# Exploring a nanobody interface with an oyster fibrinogen-like domain

Our target is a fibrinogen C-terminal domain-containing protein from the oyster Crassostrea gigas: MVFTGNDMLHRLTSLKPQELRVDMERFNGEKAYAVYSRFSVGDEASKYKLEVQGNSGNAGDSLDYNNNMKFSTRDQDNDRWDSSNCAVKYRSAGWFNDCYHANPNGEYADSEKTGGKYIYWYHWKNSVISLKSIQLMIRPRA

Our starting binder is this nanobody: QVQLVESGGGLVQAEGSLRLSCLVSGDVLHLFPIGWYRQAPGKQREFVARIDMFGDTEYADSVRGRFTISKDNSKKTLYLQMGSLQPEDTAVYYCRLNGYRPYWGQGTQVTVSS

Backbone model:
């Protein structure tokens, strides 16, 4: 299931260069975005390694910490947390370091909350307060 | 580049206490997990304790209840309060920050006499 989605991402990003755009909104109505002019996902042999480069926008770069990381699941620990597993702690899967500065697949909160499990983007205002929304979109570069 | 400088080691009697410090260069202490490892003579380096950016702590079983990790982001300093020290705690203690890559300090010697 998770790996099925990563196979699709690998195929799309290997056939033609892709741009990643991340749009986000706080509960107070403020909005921000980040763009990565290069986004790719490696094949299964690479453990679906993440590449993100060319950051721009006004939300800052909260994916750099996870650049070049392998994909981790509860059953396959590829993160940089020597004594534990980010995917187990946060009940998710992702390209984890130890663990991340953005959690776009985190637990949704219906008001401002703090915690590593919630959806946040740290470098926007140096904040771990949960977001009202986040949307990740890819498109081919011309 | 991130630099880590440990201090506070020394000689202490069994059942005594010490507080170790790790000064972190740069404004990065709030962004990354940081912790302590130790290496006794003839042994592999082993995990002691860590604290993450949210303040969540983790301890090795051998030190749980005796050691307390904390940090002060404004002073850019990580602490390890070591209590009820035993000769088996004798080791070089290293600070490690899990940034974009692992960063290590040079270590500080702790010696617990019986």
């Amino acid at each position: 299931m998770v790996f099925t989605g990563n196979d699709m991402l690998h195929r799309l990003t290997s056939l033609k260069p892709q741009e990643l755009r991340v749009d986000m909104e706080r509960f107070n109505g403020e909005k921000a975005y980040a763009v990565y002019s290069r986004f790719s996902v490696g094949d299964e042999a690479s453990k679906y390694k993440l590449e993100v480069q060319g950051n721009s926008g006004n939300a800052g770069d909260s994916l750099d910490y996870n650049n070049n990381m392998k994909f981790s699941t509860r059953d396959q620990d590829n993160d940089r947390w020597d004594s534990s597993n980010c995917a187990v702690k946060y009940r998710s899967a992702g390209w984890f370091n130890d663990c991340y500065h953005a959690n776009p697949n985190g637990e949704y909160a219906d008001s401002e909350k703090t915690g590593g499990k919630y959806i946040y983007w740290y470098h926007w205002k140096n904040s771990v307060i949960s977001l009202k929304s986040i949307q990740l979109m890819i498109r081919p570069r011309a | 580049q991130v630099q880590l400088v440990e201090s506070g080691g020394g000689l202490v009697q069994a059942e005594g206490s010490l507080r170790l410090s790790c000064l972190v260069s740069g404004d990065v202490l709030h962004l990354f997990p940081i912790g302590w490892y130790r290496q006794a003579p003839g042994k592999q380096r082993e995990f002691v304790a860590r604290i993450d950016m949210f303040g969540d702590t983790e301890y090795a079983d051998s030190v749980r209840g005796r050691f307390t990790i904390s940090k002060d982001n404004s002073k850019k300093t990580l602490y390890l309060q070591m209590g009820s020290l035993q000769p088996e705690d004798t080791a070089v203690y290293y600070c490690r920050l899990n940034g974009y890559r692992p960063y290590w300090g040079q270590g500080t010697q702790v010696t617990v006499s019986s």

We number each chain sequentially, without an antibody numbering scheme. Every structure and outcome here is computed rather than measured.

The target's site is mostly loops, mixing aromatics (Trp81, His101, Tyr120, Tyr122) with charges (Arg80, Asp82, Asp98), while helices supply Asp64, Tyr65 and Lys89. The nanobody meets it with all three CDR loops.

## p.Pro33Gly

We begin in CDR1, where Pro33 rests against target Asp98. Compared with the starting design, p.Pro33Gly is predicted to bind more weakly. No reliable pose emerges; glycine may both remove the contact and loosen the loop.

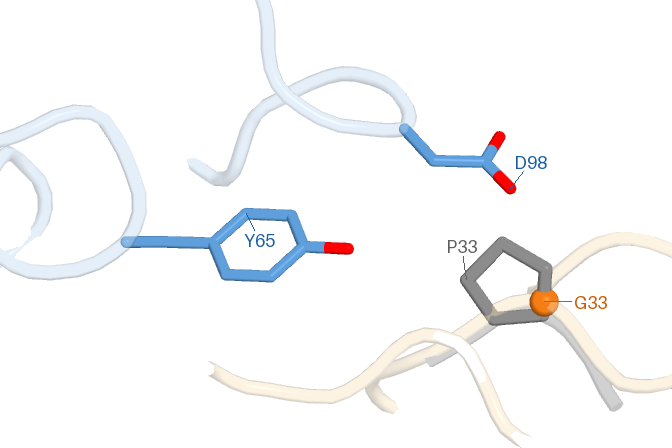
Here is p.Pro33Gly near target Tyr65 and Asp98, with old side chains gray, new ones orange and target residues blue. Each close-up shows one of several predicted models, with close polar atoms joined by dashes; a bond that most other predictions lack is treated as absent in the text.

## p.Asp52Pro and p.Tyr100Phe

Binder Asp52 forms a salt bridge with target Lys89, while binder Tyr100 lies against target Asp64 and Tyr65, its backbone hydrogen-bonding to Arg80. Changing both hurts predicted binding and leaves the pose uncertain. We remove a charge, constrain the backbone and delete a hydroxyl at once, so cannot assign blame.

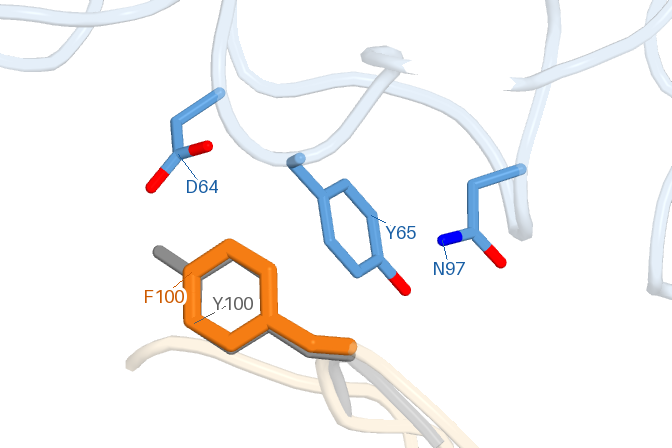
We see p.Tyr100Phe with target Asp64, Tyr65 and Asn97.

## p.Phe54His

In CDR2, Phe54 sits against target Gly115, Gly116, Tyr120 and Val128. Following p.Phe54His, the modelled complex is more stable, and we carry it forward. Histidine keeps most of that packing and hydrogen-bonds to Tyr120, while binder Met53 gains contact with target His101. A ring that also offers a polar partner seems to suit this patch.

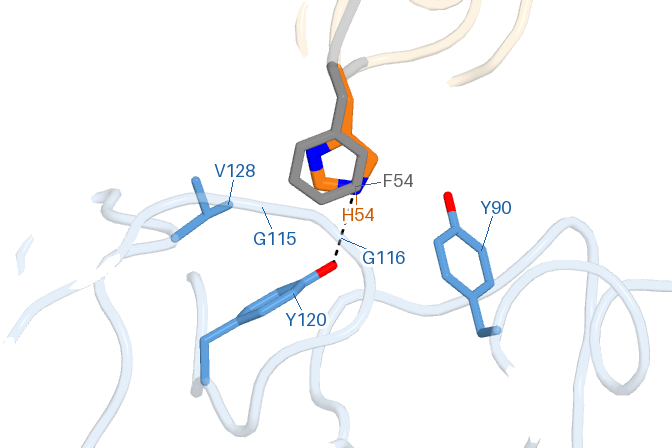
This is p.Phe54His among target Gly116, Tyr120 and Val128.

## p.Asp56Glu

Binder Asp56 also pairs with target Lys89. This candidate should bind about as well as the best design so far, which we keep. Glutamate preserves the salt bridge; binder Asp52 loses its own, while binder Tyr37 gains a hydrogen bond to target Asp82. These changes may offset each other.

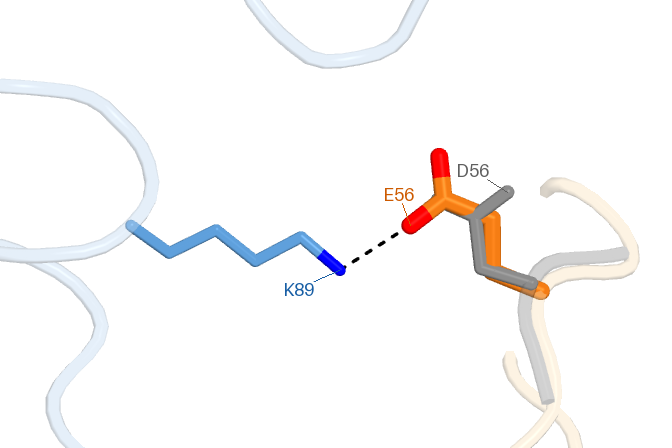
Here p.Asp56Glu appears beside target Lys89.

## p.Arg50Leu

Binder Arg50 lies against target Trp81 and forms a salt bridge with Asp98. Leucine greatly weakens the predicted association, and no dependable pose remains. It probably lacks both the reach and the charge for this spot.

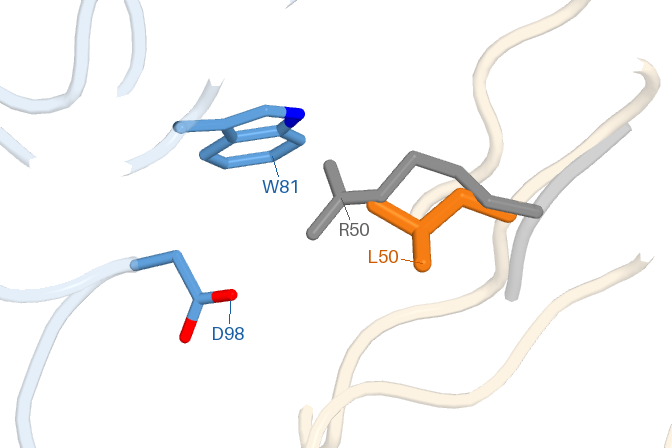
We see p.Arg50Leu with target Trp81 and Asp98.

## p.Leu31Tyr and p.Gly99Tyr

Binder Leu31 contacts target His101 and Tyr122, its backbone hydrogen-bonding to His101. In CDR3, Gly99 only grazes target Tyr65 and Asn97. Against the best design so far, this pair is predicted to be far weaker. Without a trustworthy pose, we can only suspect that one or both rings crowd the interface.

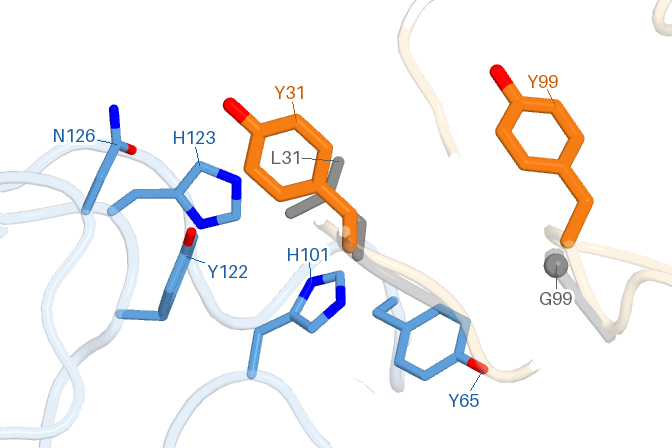
This view shows p.Leu31Tyr and p.Gly99Tyr with target Tyr65, His101 and Tyr122.

## p.His54Phe and p.Gly99Asp

Now we restore phenylalanine where His54 hydrogen-bonds to target Tyr120, and put an acid at the lightly engaged Gly99. Predicted binding suffers badly.

Phe54 packs broadly but loses the hydrogen bond. Asp99's backbone bonds to target Arg80, while binder Asn98 loses its bond to that residue's backbone. Contacts are gained elsewhere too, so they hardly explain the size of the drop; an acid may be unwelcome near target Asp64 and Asp98.

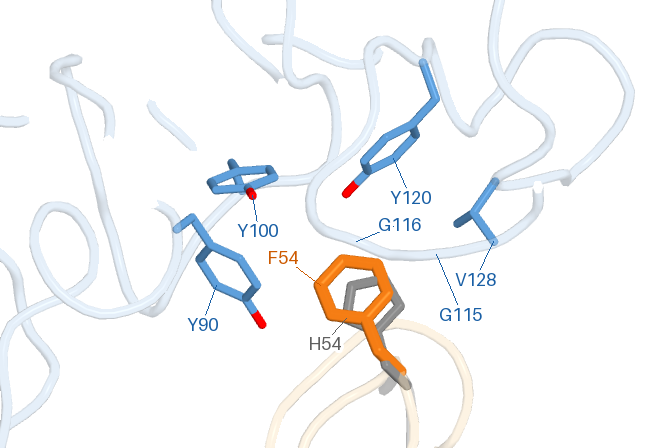
Here is p.His54Phe among target Tyr90, Gly116, Tyr120 and Val128.

## p.His54Phe and p.Gly99Ser

We give up the same histidine bond to target Tyr120, this time with serine replacing Gly99. The modelled complex is about equally stable, so the best design so far stands.

Phe54 resumes its original packing, and Ser99's backbone bonds to target Arg80 as binder Tyr100's bond to it disappears. Only position 99 differs from the previous candidate, which points to aspartate as the problem there.

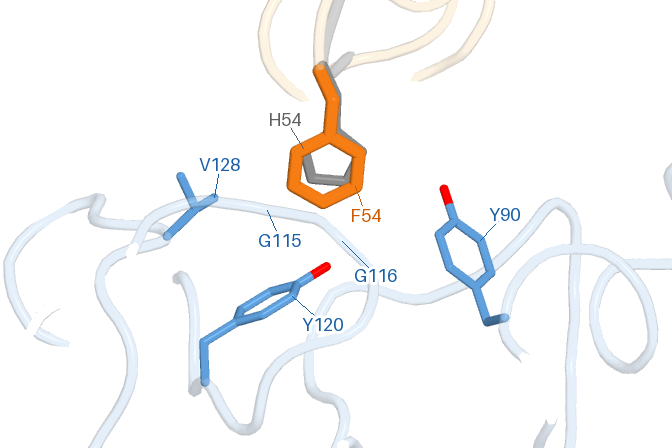
We see p.His54Phe with target Gly115, Gly116, Tyr120 and Val128.

## p.Arg50Leu and p.Asp52Thr

Binder Arg50 and Asp52 form salt bridges with target Asp98 and Lys89, respectively. This mutant should bind far less avidly than the best design so far, and its pose is unresolved. Leucine alone was already very costly, so we learn little about threonine.

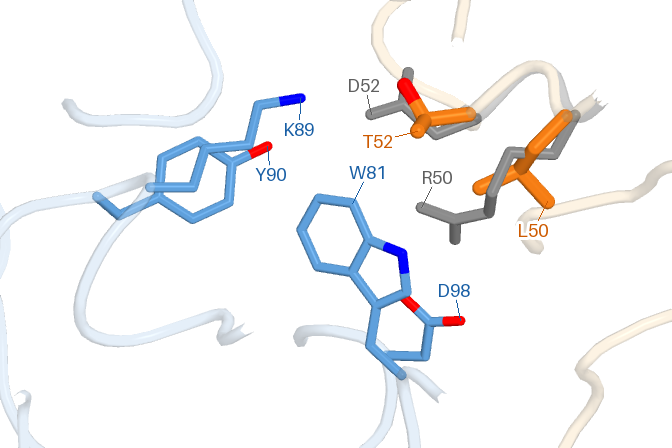
Laid onto the earlier design's pose, p.Arg50Leu and p.Asp52Thr appear with target Trp81, Lys89 and Asp98.

## p.Asp56His and p.Arg96Ile

Binder Asp56 pairs with target Lys89, and binder Arg96 with target Asp82. Replacing them sharply weakens the predicted association, leaving no convincing pose. Lost charge pairing is a plausible cause, though we cannot separate the substitutions.

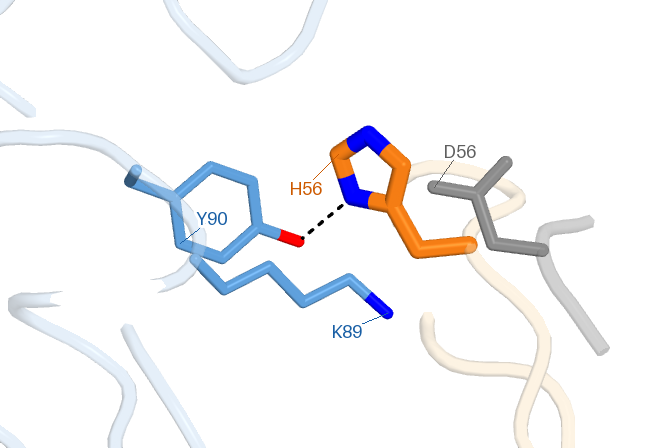
This is p.Asp56His beside target Lys89 and Tyr90.

## p.Pro33Gly and p.Gly99Ile

We return to binder Pro33, against target Asp98, and Gly99, skimming target Tyr65 and Asn97. Predicted binding is much weaker than for the best design so far, with no settled pose. Losing proline was a milder setback earlier, so the branched isoleucine probably adds a penalty.

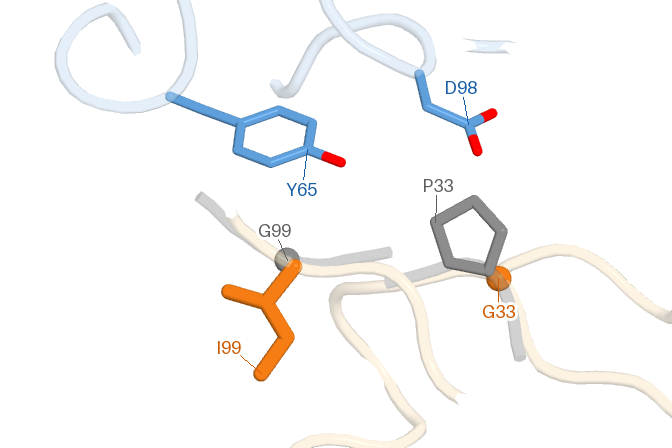
Here are p.Pro33Gly and p.Gly99Ile with target Tyr65 and Asp98.

## p.His30Arg and p.Leu31Ser

In the best design so far, His30 just brushes target Tyr122, while Leu31 contacts that ring and His101. Together these substitutions help predicted binding, and both go forward.

Arg30 is still only lightly engaged. Ser31 keeps the backbone bond to His101 and the Tyr122 contact, but no longer packs against His101. The contacts do not explain the gain, and neither substitution can claim it alone.

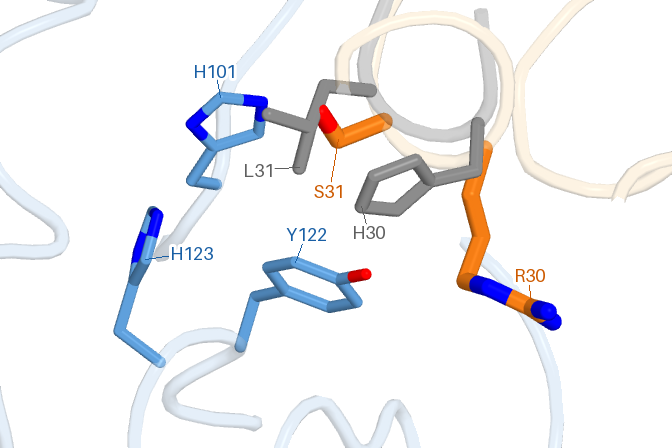
We see p.His30Arg and p.Leu31Ser near target His101, Tyr122 and His123.

## p.Arg50Asn

Next, a polar residue replaces binder Arg50, the partner of target Trp81 and Asp98. The complex is predicted to be far less stable, and no pose is credible. Like leucine, asparagine is shorter and neutral, suggesting a need for length, positive charge or both.

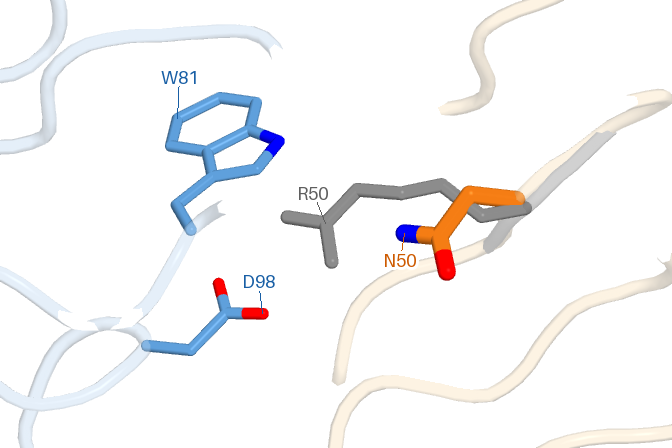
Laid onto the earlier design's pose, p.Arg50Asn appears with target Trp81 and Asp98.

## p.Glu58Asp

Binder Glu58 hydrogen-bonds to target Trp81 and Ser83. The aspartate mutant should bind much like the best design so far, which stays. The shorter acid loses those bonds and scarcely reaches Trp81, so they apparently contribute little.

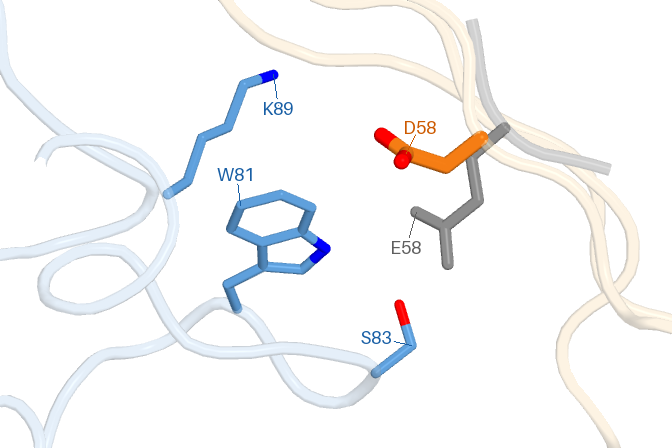
This is p.Glu58Asp near target Trp81, Ser83 and Lys89.

## p.Phe32Met and p.Tyr100Trp

Binder Phe32 lies against target Tyr65 and His101, and binder Tyr100 against target Asp64 and Tyr65. Replacing both strengthens the predicted association, and we adopt the pair.

Met32 keeps the same partners, while Trp100 trades packing for a hydrogen bond to Asp64. Binder Arg30 and Ser31 settle against target Tyr122 and His101, respectively. The new bond and snugger CDR1 may outweigh two costs: binder Arg96 approaches the like-charged target Arg80, and binder Asn98 loses packing with target Asp98. Neither substitution is tested alone.

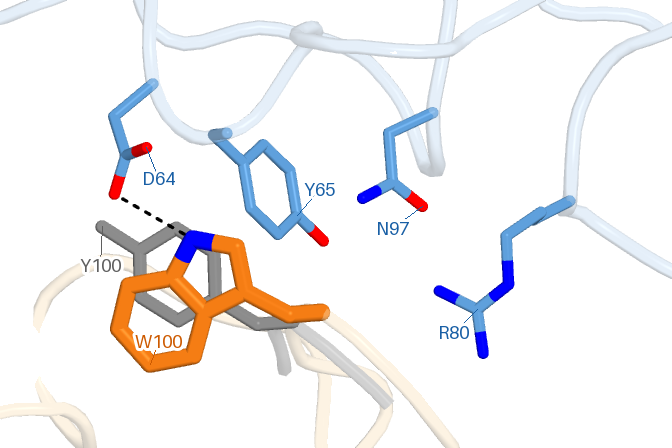
Here is p.Tyr100Trp with target Asp64, Tyr65, Arg80 and Asn97.

## p.Glu58Lys and p.Gly99Glu

Binder Glu58 bonds to target Trp81 and Ser83, and Gly99's backbone now bonds to target Arg80 and Asn97. Against the best design so far, this candidate is predicted to be far weaker.

Lys58 keeps only the Ser83 bond, Glu99 makes no steady contact, and binder Arg96 loses its salt bridge to target Asp82. An acid at 99 may again disturb CDR3, although the charge reversal at 58 could also contribute.

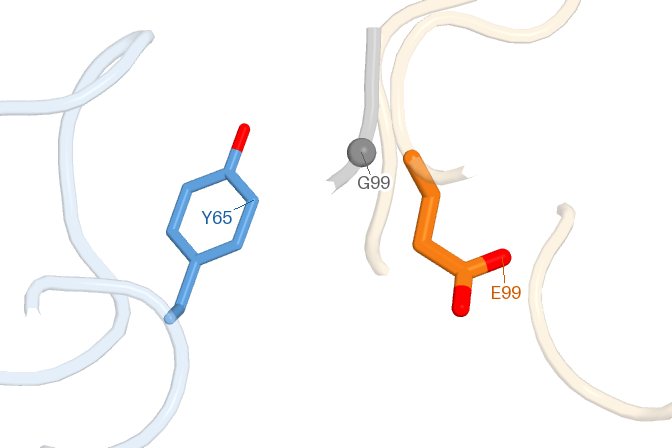
We see p.Gly99Glu beside target Tyr65.

## p.Asp56Trp and p.Gly99Phe

Here aromatics replace binder Asp56, paired with target Lys89, and Gly99, bonded through its backbone to target Arg80 and Asn97. Predicted binding is severely hurt, and no reliable pose emerges. Either the lost charge or the added bulk could be responsible.

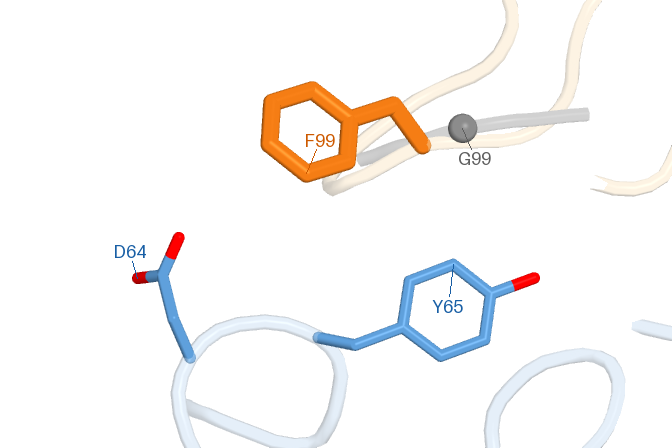
This is p.Gly99Phe near target Asp64 and Tyr65.

## What this target wants

The best design overall combines p.His30Arg, p.Leu31Ser, p.Phe32Met, p.Phe54His and p.Tyr100Trp. It has a confidently modelled interface and is predicted to bind far better than the start.

Its sequence is: QVQLVESGGGLVQAEGSLRLSCLVSGDVLRSMPIGWYRQAPGKQREFVARIDMHGDTEYADSVRGRFTISKDNSKKTLYLQMGSLQPEDTAVYYCRLNGWRPYWGQGTQVTVSS

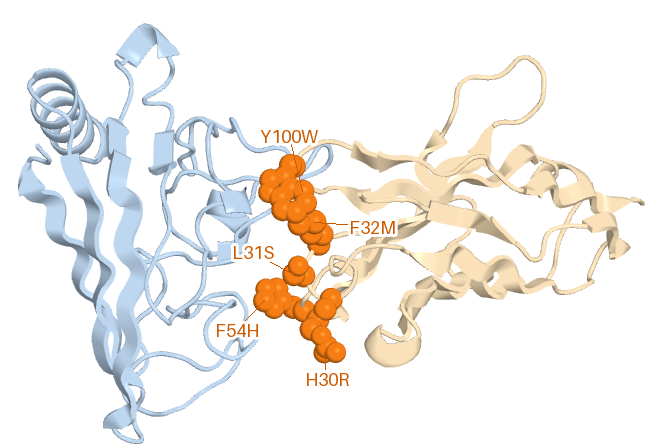
The whole final complex shows the target in pale blue, the binder in pale orange and side chains differing from the start as orange spheres.

The predictions favor a long, positive Arg50 against target Trp81 and Asp98, with binder Pro33 alongside. They also support keeping binder acids at 52 and 56 facing target Lys89, and Arg96 facing target Asp82, though those charges were removed only in paired substitutions. Either acid serves at binder positions 56 and 58.

Around that charged core, they favor histidine at 54, which packs against and hydrogen-bonds to target Tyr120. Binder Arg30 with Ser31 suits the target's His101 and Tyr122 patch, and binder Met32 with Trp100 suits the Asp64 and Tyr65 side, each supported as a pair.

Finally, binder position 99 seems to need a small, neutral residue, glycine or perhaps serine. The predictions favor avoiding acids and bulk there, glycine at 33, and shorter, neutral replacements for Arg50.